# Tuning a nanobody against a bacterial glyoxalase-family enzyme

Target, a catechol 2,3-dioxygenase-like lactoylglutathione lyase family enzyme (possibly one domain): MSRVQAVDHLVVSVSDFAVSRKFYSGLFDFLGFEIMDEMPEAMGWSNGNTRFWIYQADQEGKKHPYRKGDIGFHHYAWSLNSRKDVDELQAWLERSGAEIADPAGEYYDDYYAVFFLDPDGMKLEGMHYGK

Starting nanobody: QVQLVESGGGLVQAGGSLRLSCAASGITSRILFNGWYRQAPGKERELVAGILRIYDRTYYADSVKGRFTISRDNAKNTVYLQMNSLKPEDTAVYYCAAHVMSRRGTKYWGQGTQVTVSS

The two are predicted to dock like this:
Amino acid sequence: MSRVQAVDHLVVSVSDFAVSRKFYSGLFDFLGFEIMDEMPEAMGWSNGNTRFWIYQADQEGKKHPYRKGDIGFHHYAWSLNSRKDVDELQAWLERSGAEIADPAGEYYDDYYAVFFLDPDGMKLEGMHYGK
Amino acid sequence: QVQLVESGGGLVQAGGSLRLSCAASGITSRILFNGWYRQAPGKERELVAGILRIYDRTYYADSVKGRFTISRDNAKNTVYLQMNSLKPEDTAVYYCAAHVMSRRGTKYWGQGTQVTVSS
Repeated sequence: MSRVQAVDHLVVSVSDFAVSRKFYSGLFDFLGFEIMDEMPEAMGWSNGNTRFWIYQADQEGKKHPYRKGDIGFHHYAWSLNSRKDVDELQAWLERSGAEIADPAGEYYDDYYAVFFLDPDGMKLEGMHYGK
Repeated sequence: QVQLVESGGGLVQAGGSLRLSCAASGITSRILFNGWYRQAPGKERELVAGILRIYDRTYYADSVKGRFTISRDNAKNTVYLQMNSLKPEDTAVYYCAAHVMSRRGTKYWGQGTQVTVSS
């Protein structure tokens, strides 16, 4: 028996809050999350089980913009209800103009996923186990 | 649970100063953001100053930049709004608020304090 129930929340710093707020608001509306709170330069969403927050990076953080390959964050994945949901996420990403890193498809046996980038180039993933 | 009590409002001549206080009690360790909002008659409540506690980063509405300063005193669990160079347009009920990290993003409000700036 695990002592951990789930990842309760993820919090990411973003370089441009206005740009990221637009991206994540659209993404989380598609994913069926609701807004928990919004304040100057911070915003949070939840689907009842997990939560995601963005914060505007401070001036010190802006000196160190995110770069692929940095030690720390590599990517984050949401487990979706079906392969259809992964395909619909790809369609939403295309309509929104988001950068798709790896398109929807089967990457391993029974592992169906799409990979995309947020406005700072941080990698995100929607995936489904099974057919 | 967070309880907020404002004080320091009153009547002041244009060009004068006031200092508002917002004393917090209860479970204050989960406050993410402290804000001062104001609402003039017939207008929407607006955020005029705030502090994001994770970085102690301050925010000011354009209408008050350079005149208002938000600060806090952790030992007293109190947030302040120093209002200088007051204008009649600053007349409003001022509310303090605390945005708390919770499963639902709970906000707590004080009862408000009246600020009246005479010409």

Residues are numbered sequentially along each chain, not by an antibody scheme. All structures and outcomes were computed, and none was checked by experiment.

The site spanned several strands and adjoining loops, where target M39, P40, A42, W53 and Y55 formed a largely hydrophobic patch bordered by D37, E41 and R51. All three binder CDRs met it, along with framework L47. Each mutant was built on the template, the best design up to that point, and its substitutions were kept only if it came out ahead.

## The CDRs over the hydrophobic patch

I54G in CDR2 with S102T in CDR3 was predicted to diminish binding. Binder I54 had rested against target Y55, while binder S102 only grazed the surface. The mutant could not be placed reliably. Glycine removes a hydrophobic side chain and loosens the backbone, making it the likelier cause.

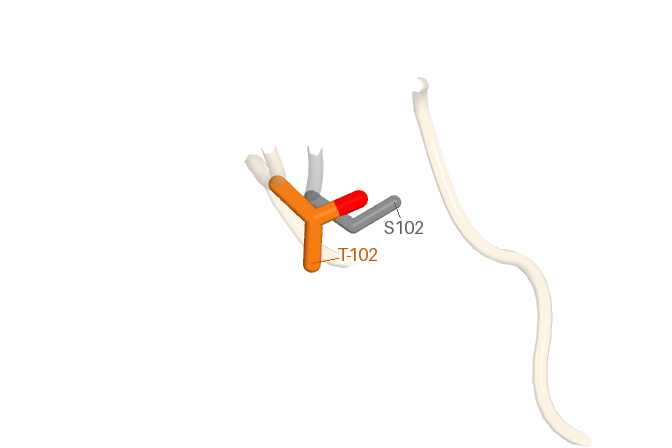
S102T, with the old side chain gray and the new one orange; target residues, blue in other close-ups, are too distant to be drawn. In every panel, a dashed line is a polar contact in that particular model; the description keeps to bonds found in a majority of the models.

Computed binding went down with L32Y and F33W in CDR1 plus L52Y and R57F in CDR2. The first three positions had covered the hydrophobic patch, and binder R57 had formed a salt bridge with target E41. No dependable pose emerged; larger rings may have crowded the patch, and phenylalanine cannot pair with an acid.

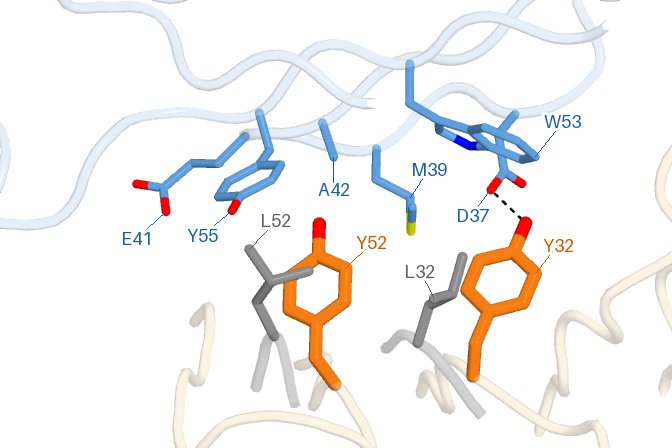
L52Y and L32Y with target D37, M39, E41, A42, W53 and Y55.

F33E, I54W, Y59P and G105I, spread across the CDRs, came out behind in the prediction. Binder F33 and Y59 had both lain against target P40, and binder I54 against target Y55. The new arrangement was uncertain, but a charge on nonpolar surface and a proline constraining CDR2 were both plausible liabilities.

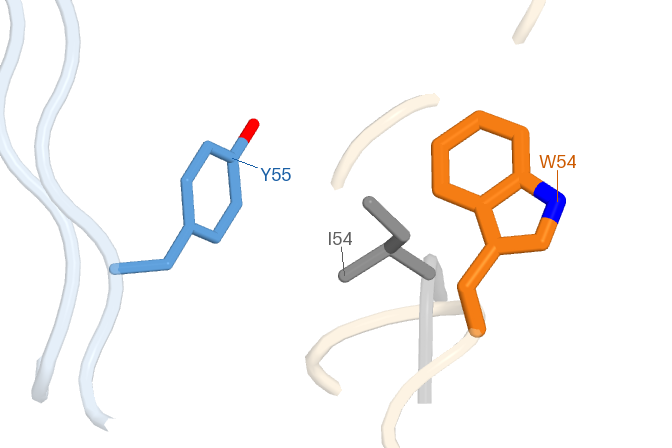
I54W, overlaid on the template's pose, with target Y55.

The CDR2 mutant Y55T/R57Y was less likely to bind, by the model. Binder Y55 had hydrogen-bonded to target S13, and binder R57 had engaged target E41 and the A57 backbone. Threonine's shorter reach and tyrosine's lack of charge may explain why no clear pose formed.

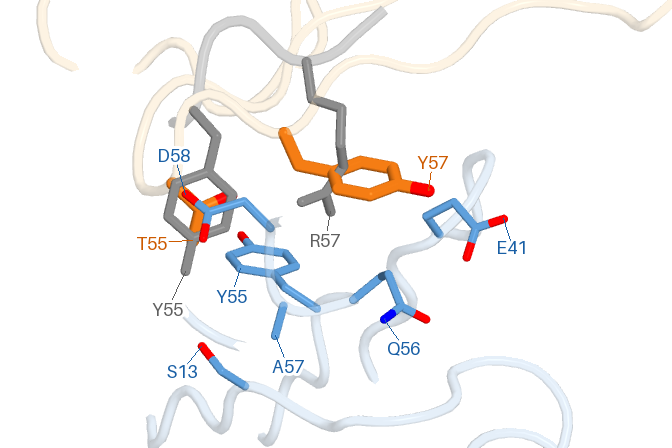
R57Y and Y55T with target S13, E41, Y55, Q56, A57 and D58.

L52V in CDR2 with S102W in CDR3 lowered computed binding. Binder L52 had touched target A42 and Y55, which valine might not reach, while tryptophan added bulk at a marginal contact. With the mutant's placement unresolved, neither could be singled out.

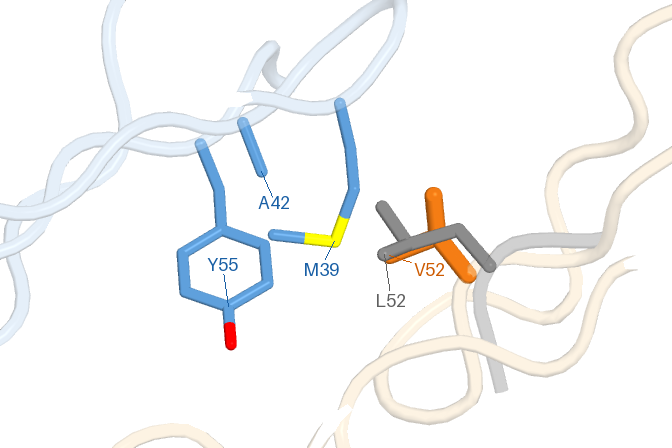
L52V with target M39, A42 and Y55.

## The strand around target D37 and the neighboring loops

K107R, alone in CDR3, was predicted to boost binding and entered the template. Lysine had only brushed target D37; arginine formed a salt bridge with it and a hydrogen bond to the target E38 backbone. Its broad guanidinium group probably let it serve both partners. Elsewhere, binder Y55 lost its bond to target S13 and replaced binder L52 against target Y55.

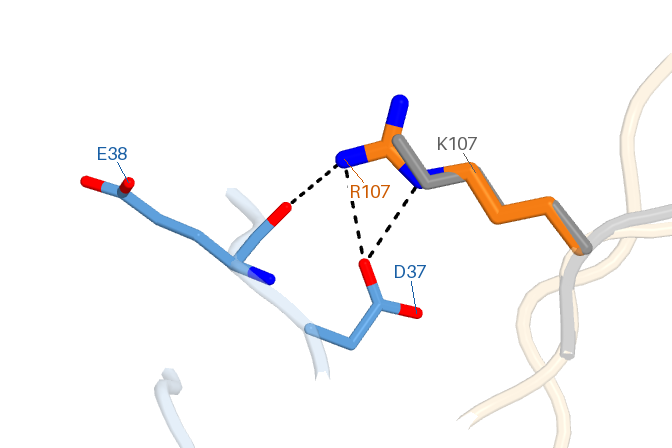
K107R with target D37 and E38.

Y55N and Y59L in CDR2 with H99R and R103I in CDR3 sent computed binding sharply down. Binder H99 had hydrogen-bonded to target D37 while lying against target M39, and the tyrosines had covered target Y55, D58 and P40. The model found no trustworthy pose, perhaps because these ring contacts were removed together.

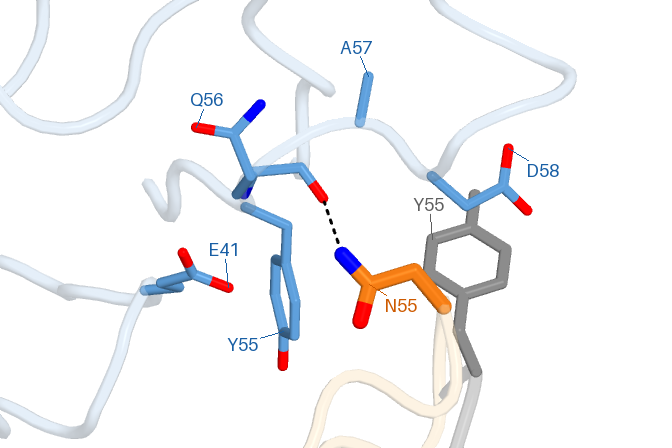
Y55N with target E41, Y55, Q56, A57 and D58.

F33L in CDR1 with Y55S in CDR2 came out far behind in the prediction. Binder F33 had covered target M39 and P40, and binder Y55 had leaned on target Y55 and D58. Smaller side chains presumably filled these spaces poorly, though the mutant's geometry was too uncertain to tell.

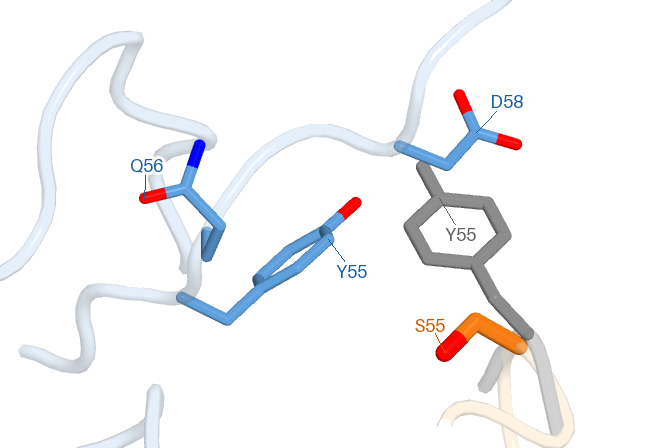
Y55S, overlaid on the template's pose, with target Y55, Q56 and D58.

L32V, F33Y, Y55F and R107H were predicted to diminish binding greatly. The first three were fairly conservative changes over the hydrophobic patch. The last put a shorter, mostly neutral histidine where arginine had paired with target D37. That was a reasonable suspect, but there was no reliable pose to inspect.

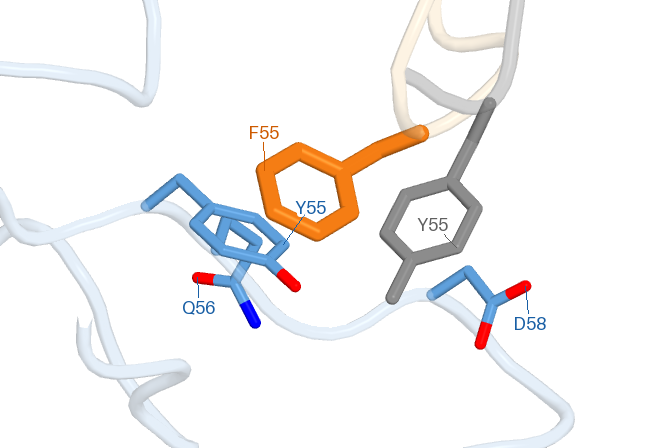
Y55F, overlaid on the template's pose, with target Y55, Q56 and D58.

With F33T, Y59V, H99K and R103L, the nanobody was much less likely to bind, by the model. The rings of binder F33, Y59 and H99 had surrounded target M39 and P40. Small branched residues and a flexible lysine probably could not rebuild that enclosure, and the complex was left ill-defined.

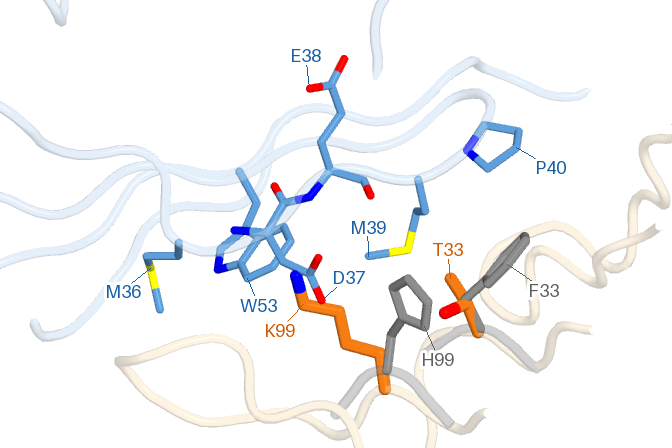
H99K and F33T, overlaid on the template's pose, with target M36, D37, E38, M39, P40 and W53.

## The surfaces around target R51 and P40

R30P and L32I in CDR1 with M101F and R103W in CDR3 raised computed binding, and all four were carried forward. Binder R103 had hovered near the like-charged target R51; tryptophan spread across target S46 and G48 through R51. Binder F101 kept methionine's contact with target W53 and added target H9 and R51. Binder I32 added target M39, while position 30 made no lasting contact. Broader aromatic coverage was a likely explanation, although no substitution was tested alone.

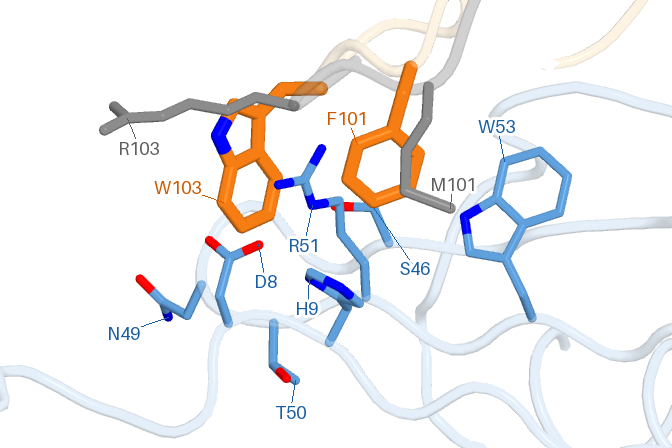
R103W and M101F with target D8, H9, S46, N49, T50, R51 and W53.

Computed binding fell steeply with R57H and Y59L in CDR2. Binder R57 had held target E41 and the Q56 backbone, and binder Y59 had rested on target P40. No convincing pose remained. Histidine would struggle to keep the salt bridge, and leucine offers proline no flat face.

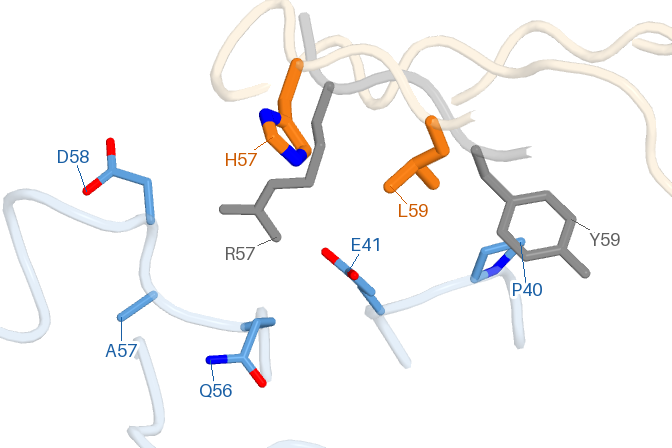
R57H and Y59L with target P40, E41, Q56, A57 and D58.

Y59W in CDR2 with R104A in CDR3 came out ahead in the prediction and became the template. Tryptophan sat on target P40 as tyrosine had, and binder position 104 still only skimmed target M36. A wider ring may suit proline, but the unchanged contacts did not explain the gain.

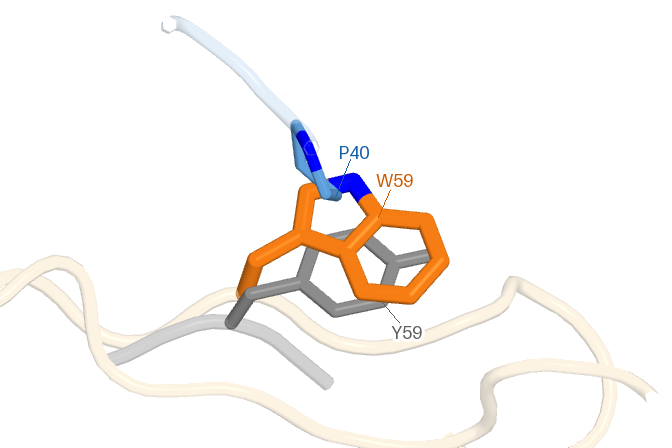
Y59W with target P40.

## CDR3 and the edges of the site

The CDR3 pair A104L and R107H was predicted to diminish binding substantially. Leucine, like alanine, hardly met target M36. Histidine hydrogen-bonded to target D37 but lost the salt bridge and the bond to the target E38 backbone. Other contacts shifted too, with binder F101 leaving target W53. This pointed toward the loss of arginine, without excluding an effect of leucine.

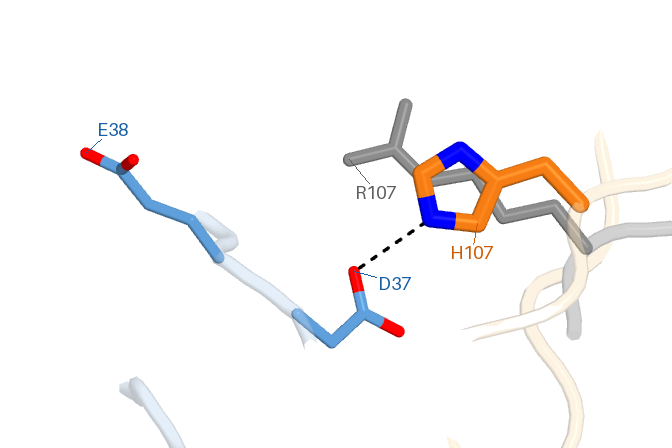
R107H with target D37 and E38.

F33V, W59M, S102D and R107H left the mutant far behind in the prediction. They removed the binder rings flanking target P40 and the arginine paired with target D37, and added an acid near target M36 and R51. The nanobody had no well-defined position, so the causes could not be separated.

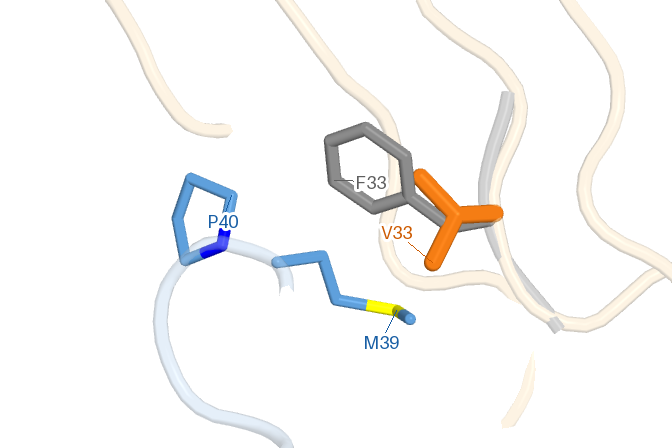
F33V, overlaid on the template's pose, with target M39 and P40.

S29D in CDR1 with G105R in CDR3 made binding more likely, by the model, and both were kept. Neither new residue touched the target consistently, although glycine had grazed target M36 and D37. Binder T106 and R107 now pressed against target D37, while binder L52 lost contact with target M39 and A42. Any benefit was probably indirect, perhaps through loop shape.

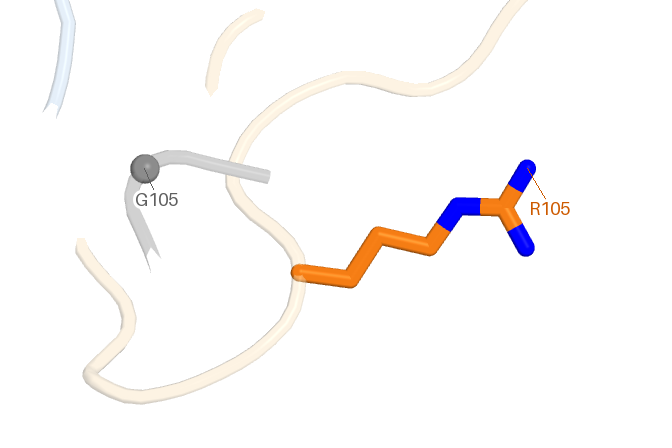
G105R, with the earlier binder overlaid on the new pose and no target residue near enough to draw.

L52K in CDR2 with W103K in CDR3 drove computed binding far down. Binder L52 had contacted target Y55, while binder W103 had covered target G48 through R51 and hydrogen-bonded to target D8. No credible pose was found. Lysine would plausibly be costly at both places, bringing charge to the hydrophobic patch and alongside target R51.

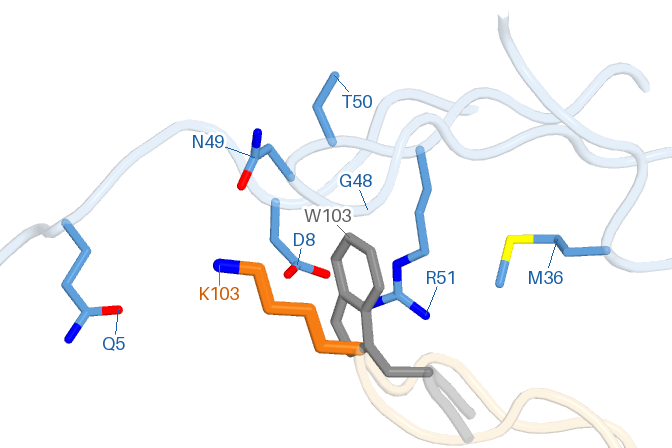
W103K with target Q5, D8, M36, G48, N49, T50 and R51.

## The interface as a whole

The best design carried S29D, R30P, L32I, Y59W, M101F, R103W, R104A, G105R and K107R. It came out far ahead of the start in the prediction, with a confidently modelled interface.

Final nanobody: QVQLVESGGGLVQAGGSLRLSCAASGITDPIIFNGWYRQAPGKERELVAGILRIYDRTWYADSVKGRFTISRDNAKNTVYLQMNSLKPEDTAVYYCAAHVFSWARTRYWGQGTQVTVSS

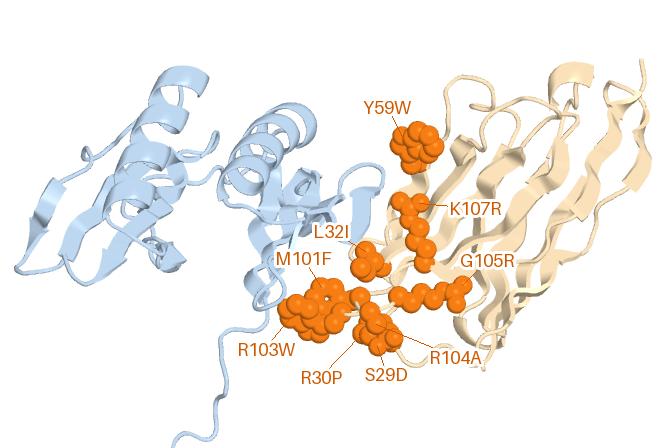
The final complex, with the target pale blue, the binder pale orange and side chains that differ from the start as orange spheres.

The predictions favor a hydrophobic center held by polar contacts at its edges. Binder I32, L52 and I54 supply aliphatic surface for target M39, W53 and Y55, and aromatic residues at binder 33 and 59 flank target P40. Binder F101 and W103 extend the coverage toward target H9 and R51, while binder Y55 meets target D58. Arginine is favored at binder 57 and 107, where it pairs with target E41 and D37 respectively and also bonds to nearby backbone. Binder H99 and T106 reinforce the D37 strand.

Only K107R was tested alone, so the other preferences are inferred from grouped substitutions. Those predictions argue against shrinking the rings around target P40, replacing either salt-bridging arginine, or putting charges or several bulkier side chains into the hydrophobic center.